# Nanobody substitutions at an interface with ZapA

The target is cell division protein ZapA from Selenomonadaceae.

Target sequence: MEKKKVVVEIFGEVYPLKSDEPADYVRQLAKLVDDNMRDVAKKTRSFSGTKIGVLAALQLADEYYKLKKDYDELLALLEEPKG

Starting nanobody sequence, numbered sequentially rather than by an antibody scheme: QLQLVESGGGLVQPGGSLRLSCAASGFTFSSYSMAWVRQPHGKGLEYIATISSGGNFKYYSDSVKGRFTISRDNAKNTLYLQMNSLKPEDTAMYYCARLRYSENVRSGYKGQGTQVTVSS

Predicted starting complex, target first:
């Protein structure tokens, strides 16, 4: 797939991105990061943009790993008899 | 008491669409990952999709990837499944399920289900 330029805004800054993914997908990624950074900013108020970005990445990573664990619990649920 | 109530099922032609809802009560909905599973008549439960507590991560089985979309509205305590391009093999009872239910009881973690029938 040919790479395309997609311009997104994340936490008040503009990023011209090149990607071989559809533009809507890239905009969804930008929205995900922007929403998460704004959530962290509400909770931390006095942190720099860089620290907010790191905390947002940690928050997303935590949510990701917890979901992977939940998938294992779902598999166990599907394999056991129901009460 | 934990309660999950599925709705939105029905009879639909191949290629059609349905939107399933799951109303949750009796727990802090926004703290839990959620899933949709289905059970075709006379068969076992099949995994469909999962969504993280914040809604940031979504995963799908290969059989529905690209056709189904899981979503949630934590303000309304509601889980959704948008089903497009429906096929006869999607015919099943559909259940929503709460994850991270390890400490309390292994039963009662899914609702009563809503029937989806895809037939020409």
């Amino acid at each position: 797939m040919e790479k395309k330029k997609v311009v997104v805004e994340i936490f008040g800054e503009v990023y011209p991105l090149k990607s071989d993914e559809p533009a809507d997908y890239v905009r969804q990624l930008a929205k995900l990061v922007d929403d998460n950074m704004r959530d962290v900013a509400k909770k931390t108020r006095s942190f720099s943009g860089t620290k907010i970005g790191v905390l947002a990445a940690l928050q997303l990573a935590d949510e990701y790993y917890k979901l992977k664990k939940d998938y294992d619990e779902l598999l166990a649920l599907l394999e056991e008899p129901k009460g | 008491q934990l309660q999950l109530v599925e709705s939105g099922g029905g009879l639909v032609q191949p290629g059609g669409s349905l939107r399933l809802s799951c109303a949750a009560s009796g727990f802090t909905f926004s703290s839990y990952s959620m899933a949709w599973v289905r059970q075709p008549h006379g068969k076992g439960l099949e995994y469909i999709a999962t969504i993280s507590s914040g809604g940031n991560f979504k995963y799908y089985s290969d059989s529905v990837k690209g056709r189904f979309t899981i979503s949630r509205d934590n303000a309304k305590n509601t889980l959704y499944l948008q089903m497009n391009s429906l096929k006869p093999e999607d015919t099943a009872m559909y259940y929503c399920a709460r994850l991270r239910y390890s400490e309390n009881v292994r039963s009662g973690y899914k609702g009563q289900g809503t029937q989806v029938t895809v037939s020409s």

All structures and binding outcomes described here come from computation, not from experiment.

## The CDR2 loop and neighbouring positions

The first mutant is p.Asn56Tyr/p.Arg100Ser/p.Ser107Thr. Binder Asn56, in CDR2, rests against target Leu32, Leu60 and Glu63 and hydrogen-bonds to Glu63 through both backbone and side chain. In the binder's CDR3, Arg100 lies against the similarly charged target Lys66, while Ser107 has no consistent partner.

Predicted binding is worse than that of the starting sequence, which remains the parent sequence. The mutant cannot be placed reliably on ZapA, so contacts do not reveal which substitution is responsible.

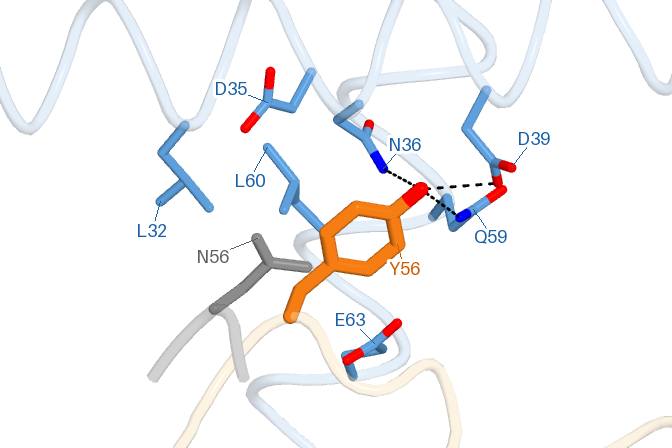
Binder p.Asn56Tyr, with the old side chain gray and the new one orange, is shown among blue target residues including Leu32, Leu60 and Glu63. Throughout, dashed lines are the polar contacts of just the one model drawn; the text counts only contacts that most of the models share.

The mutant p.Ser33Asp/p.Asn56Tyr/p.Arg100Ser repeats two of those substitutions and alters binder Ser33, a CDR1 residue that grazes target Leu67 and Asp70. The predicted binding verdict is an improvement, and this mutant becomes the parent sequence.

Binder Asp33 sits against target Leu67 and Asp70, despite sharing the latter's charge. Binder Tyr56 adds a contact with target Asp35 but loses the side-chain hydrogen bond to Glu63, and binder Ser100 only brushes target Asp70 and Glu73. Closer packing at position 33 and less repulsion from target Lys66 may contribute, but neither effect is isolated.

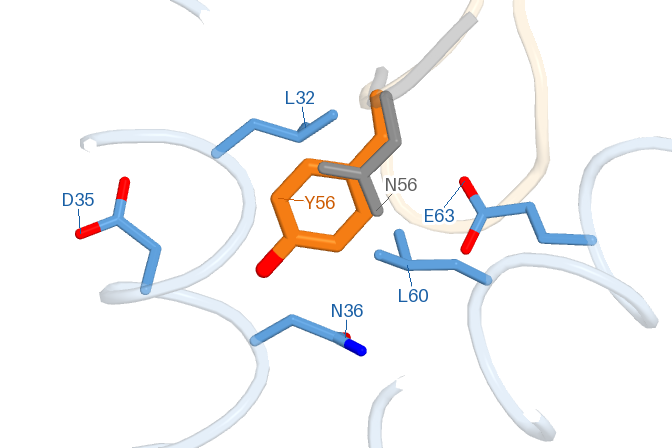
Binder p.Asn56Tyr is shown with target Leu32, Asp35, Asn36, Leu60 and Glu63.

In p.Asp33Tyr/p.Phe57Trp/p.Ser100Lys, the binder changes at Asp33, beside target Leu67 and Asp70, at Phe57, which covers target Leu60, Glu63 and Tyr64, and at its lightly engaged Ser100. When this mutant is modelled, the complex is strongly destabilized, and the parent sequence is kept. No dependable pose emerges. All three side chains grow, so crowding is plausible, though it cannot be assigned to any one.

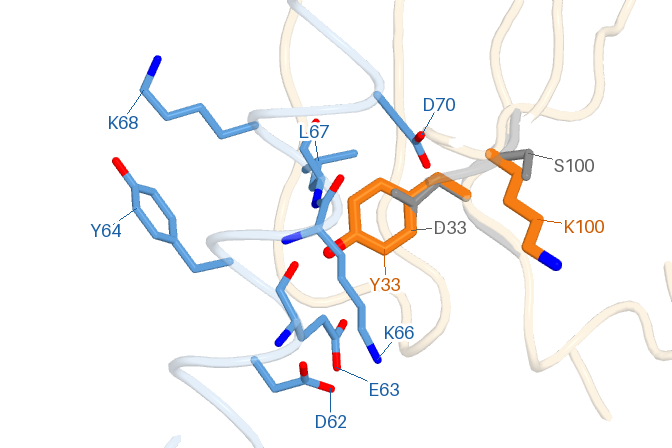
Binder p.Asp33Tyr/p.Ser100Lys is overlaid on the parent pose near target Lys66, Leu67 and Asp70.

The substitution p.Tyr101His replaces a CDR3 residue that leans on target Lys66 and hydrogen-bonds through its backbone to target Asp70. Predicted binding is on par with that of the parent sequence, which is retained. Histidine preserves both interactions, suggesting that a smaller ring suffices in this arrangement.

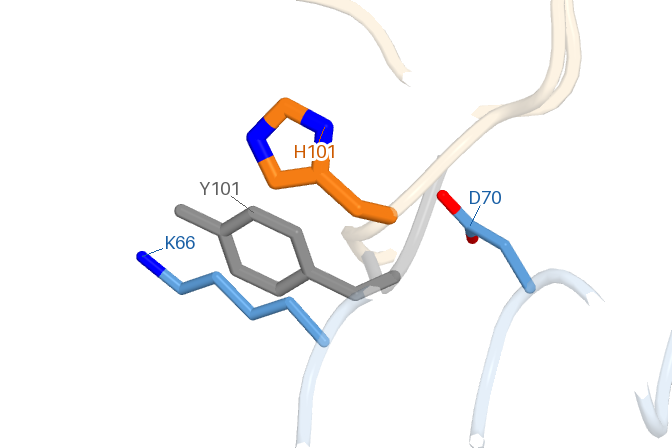
Binder p.Tyr101His is shown with target Lys66 and Asp70.

With p.Gly55Asn, a side chain is added to a CDR2 residue whose backbone hydrogen-bonds to target Glu63. Computed binding worsens, and the substitution is dropped. The mutant's placement is uncertain. Glycine adopts backbone angles that are costly for most residues, and the loop may need that freedom to fit around the glutamate.

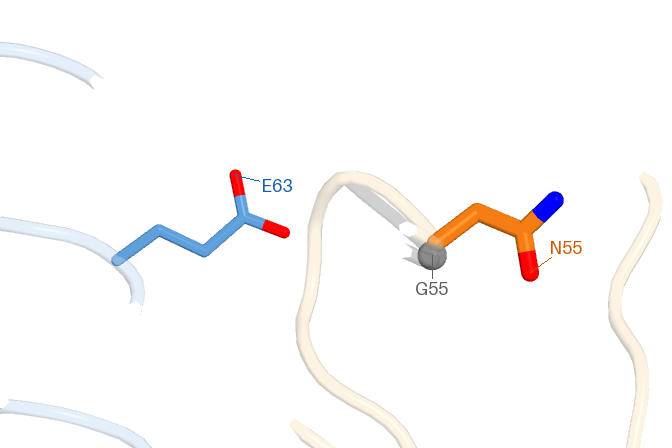
Binder p.Gly55Asn is overlaid on the parent pose beside target Glu63.

The mutant p.Asp33Val/p.Ile51Glu/p.Ser100Lys alters binder Asp33, against target Leu67 and Asp70, and two marginal contacts: binder Ile51 with target Leu67, and binder Ser100 with target Asp70 and Glu73. The modelled complex is greatly destabilized, so the parent sequence stands. There is no trustworthy pose to inspect. Position 51 usually faces a nanobody's core, where a charge could disturb CDR2, but the other substitutions may also matter.

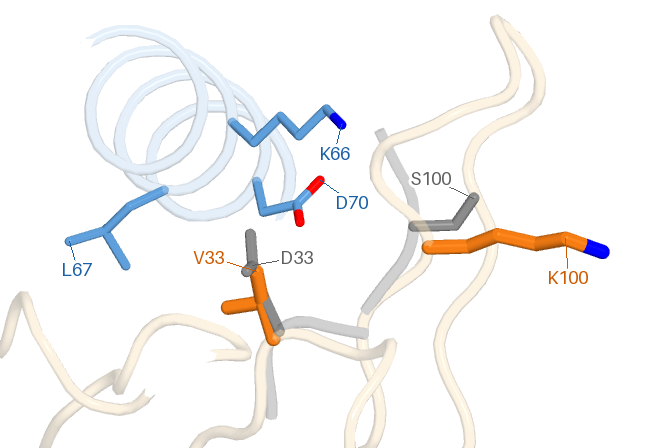
Binder p.Asp33Val/p.Ser100Lys is shown with target Lys66, Leu67 and Asp70.

The substitution p.Tyr56Asn returns this binder position to its starting residue. The tyrosine touches target Leu32, Asp35, Leu60 and Glu63, hydrogen-bonding to the glutamate only through its backbone. Predicted binding is far better than that of the parent sequence, and the mutant takes its place, carrying Asp33 and Ser100 forward.

Binder Asn56 gives up target Asp35 but regains its side-chain hydrogen bond to target Glu63. That bond appears to be worth more than the ring's extra surface, implying that the earlier gain came in spite of the tyrosine.

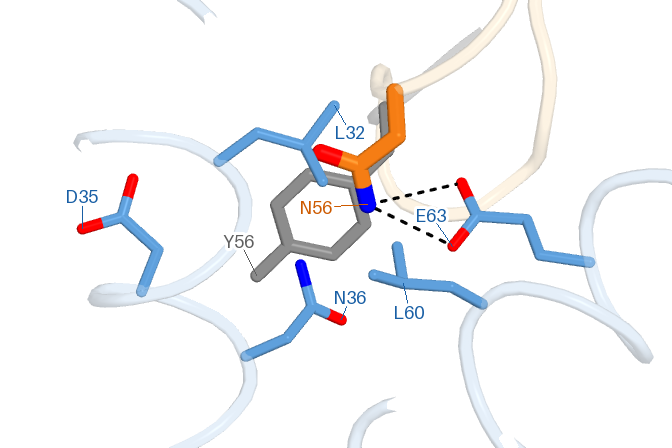
Binder p.Tyr56Asn is shown with target Leu32, Asp35, Asn36, Leu60 and Glu63.

In p.Ser52Gly, the affected CDR2 serine hydrogen-bonds to target Glu63 and nestles against both Glu63 and Leu67. The computed verdict is much weaker binding, and the serine stays. Glycine makes only faint contact with either target residue. The lost hydrogen bond is the likely cause, perhaps compounded by a more flexible loop.

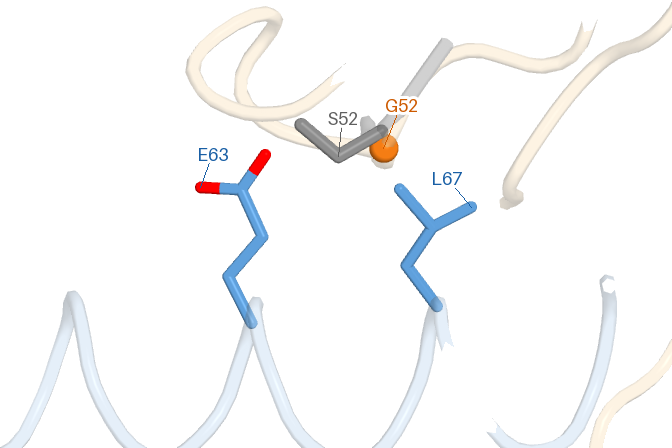
Binder p.Ser52Gly is shown with target Glu63 and Leu67.

## The target helix from Lys66 to Leu78

The substitution p.Ala35Gln changes a binder residue just after CDR1 that lightly touches target Leu74. In the model, the complex is severely destabilized, and the parent sequence is unchanged. No reliable pose is obtained, but glutamine may be too long and polar for the space beside this leucine.

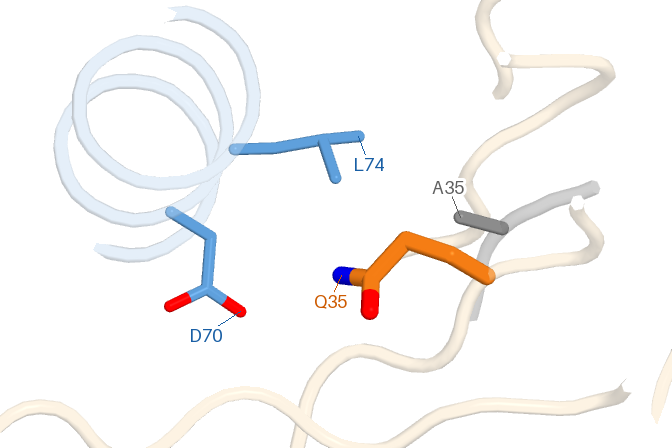
Binder p.Ala35Gln is shown with target Asp70 and Leu74.

The mutant p.Leu99Phe/p.Tyr101Arg/p.Arg106Leu alters CDR3. Binder Leu99 contacts target Asp70 and Leu74, and binder Arg106 skims target Leu77. Binder Tyr101 lies against target Lys66 and Lys69, with a backbone hydrogen bond to Asp70. Expected binding is comparable to that of the parent sequence, which is kept.

Binder Phe99 retains the leucine's partners and Leu106 reaches target Leu74 and Leu78. However, binder Arg101 has no lasting contact, and binder Leu45 loses target Leu78. These gains and losses may cancel.

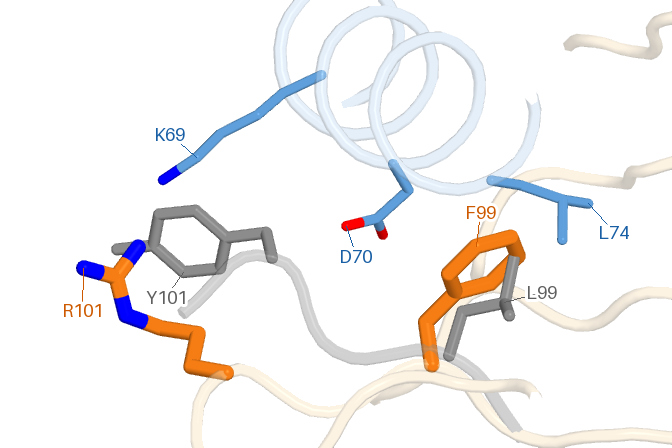
Binder p.Leu99Phe/p.Tyr101Arg is shown near target Lys69, Asp70 and Leu74, with the parent overlaid on the mutant pose.

The substitution p.Asp33Lys reverses the charge of the binder residue that lies against target Leu67 and Asp70. Predicted binding worsens sharply, and aspartate is retained. Although lysine could in principle pair with target Asp70, the mutant has no well-defined pose. Fitting the available space may matter more here than complementary charge.

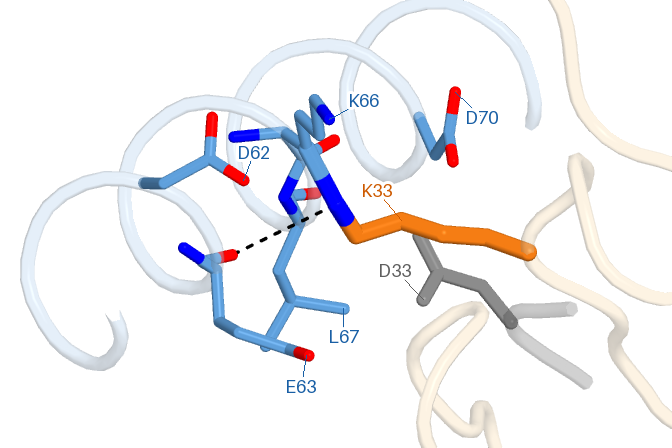
Binder p.Asp33Lys is shown with target Asp62, Glu63, Lys66, Leu67 and Asp70.

In p.Asp33Asn/p.Ser100Arg/p.Asn104Ser, the same aspartate changes along with binder Ser100, which brushes target Asp70 and Glu73, and binder Asn104, which has no regular partner. The modelled complex is about as stable as before, and the mutant is not carried forward.

Binder Asn33 keeps contact with target Leu67 and hydrogen-bonds to target Asp70 and the backbone of Lys66. Binder Arg100 and Ser104 only graze target Asp70 and Glu73, respectively. The contacts do not explain why the new bonds bring no net gain.

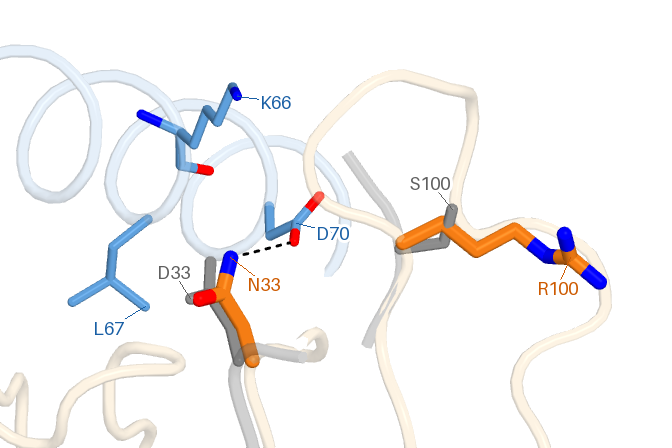
Binder p.Asp33Asn/p.Ser100Arg is shown with target Lys66, Leu67 and Asp70.

The substitution p.Ser100Pro changes only the CDR3 serine that sits loosely by target Asp70 and Glu73. Predicted binding is better than that of the parent sequence, and this mutant becomes the new parent.

Proline touches the same residues just as lightly, but its neighbour shifts. Binder Tyr101 leaves target Lys66, Lys69 and Asp70, forms a backbone hydrogen bond to target Glu73, and settles against target Leu74 and Leu77. Proline's restricted backbone probably steers the ring toward this hydrophobic patch.

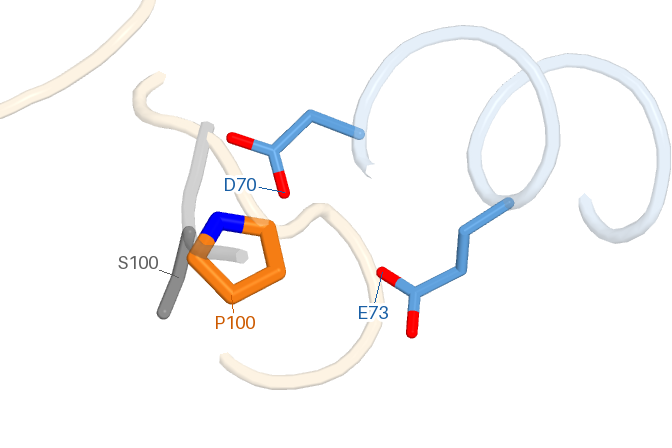
Binder p.Ser100Pro is shown with target Asp70 and Glu73.

## Positions around target Leu67

The substitution p.Ser52Tyr replaces the binder serine that hydrogen-bonds to target Glu63 and contacts Leu67. The computed verdict is a large loss of binding, and the parent sequence stands. The mutant cannot be positioned with confidence. Since glycine also fares poorly, the site seems to need a hydroxyl on a short side chain.

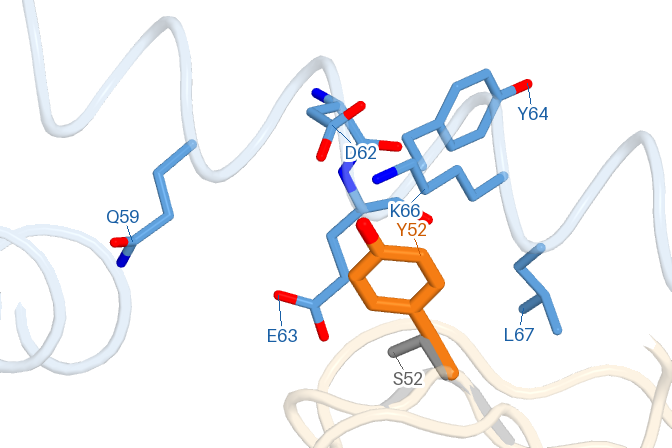
Binder p.Ser52Tyr is overlaid on the parent pose near target Glu63, Tyr64, Lys66 and Leu67.

In p.Tyr59Phe, the hydroxyl is removed from a binder ring just beyond CDR2 that rests on target Leu67 and Tyr71. Modelled stability is essentially unaffected, and tyrosine is kept. Phenylalanine holds both contacts and adds target Tyr64 and Lys68, which suggests that the ring matters more than its hydroxyl.

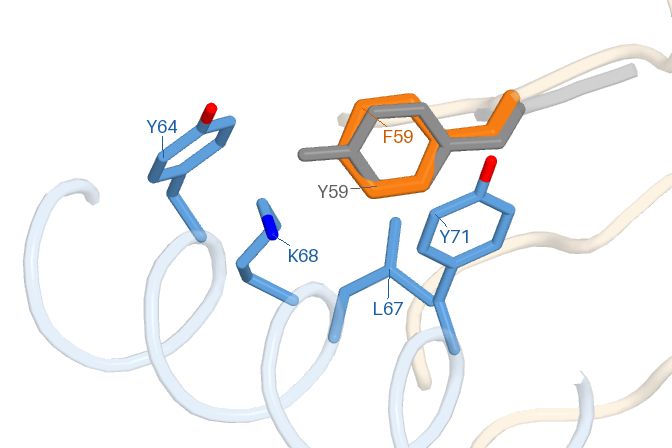
Binder p.Tyr59Phe is shown with target Tyr64, Leu67, Lys68 and Tyr71.

The substitution p.Asp33Trp replaces a binder residue that contacts target Leu67 and Asp70 and now also hydrogen-bonds to that leucine's backbone. Predicted binding is far worse than that of the parent sequence, which is retained. No credible pose results, consistent with a site too tight for an indole ring.

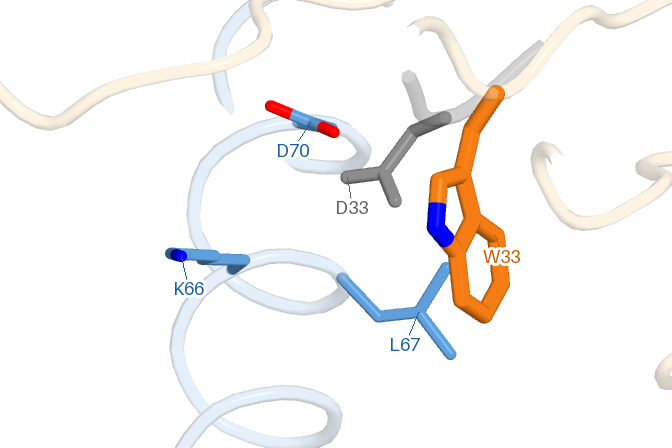
Binder p.Asp33Trp is shown with target Lys66, Leu67 and Asp70.

## The whole interface

The best design overall differs from the start by p.Ser33Asp/p.Arg100Pro. Its predicted binding is far better, and its interface is modelled with moderate confidence.

Final sequence: QLQLVESGGGLVQPGGSLRLSCAASGFTFSSYDMAWVRQPHGKGLEYIATISSGGNFKYYSDSVKGRFTISRDNAKNTLYLQMNSLKPEDTAMYYCARLPYSENVRSGYKGQGTQVTVSS

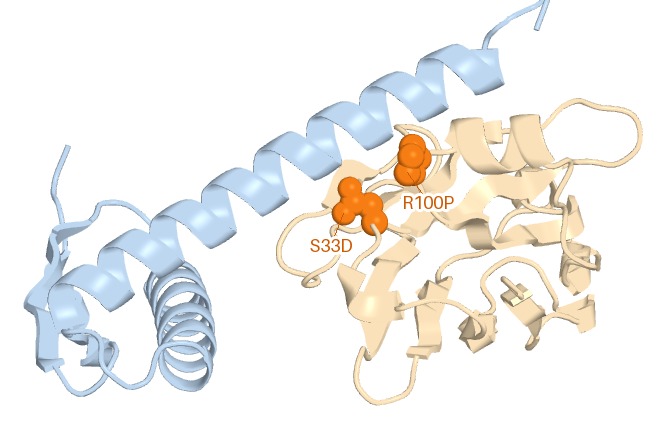
The final complex is shown with ZapA pale blue, the binder pale orange, and the side chains that differ from the start as orange spheres.

The predictions favor a binder that surrounds target Glu63 with hydrogen bonds, from the short polar side chains of binder Ser52 and Asn56 and the backbones of Gly54, Gly55 and Asn56. Binder Phe57, Tyr59, Tyr47 and Leu45 cover the target's hydrophobic helical face from Leu60 to Leu78, with phenylalanine about equally acceptable at position 59. Proline is favored at binder position 100, apparently because it lays Tyr101 against the target's leucines. Binder position 33 suits a compact polar residue, with aspartate retained and asparagine tolerated in one combination.

The predictions disfavor long or bulky residues at binder position 33, glutamine at 35, glycine or tyrosine at 52, asparagine at 55 and tyrosine at 56. On this surface, close fit and well-placed hydrogen bonds appear to count for more than added bulk or simple charge pairing.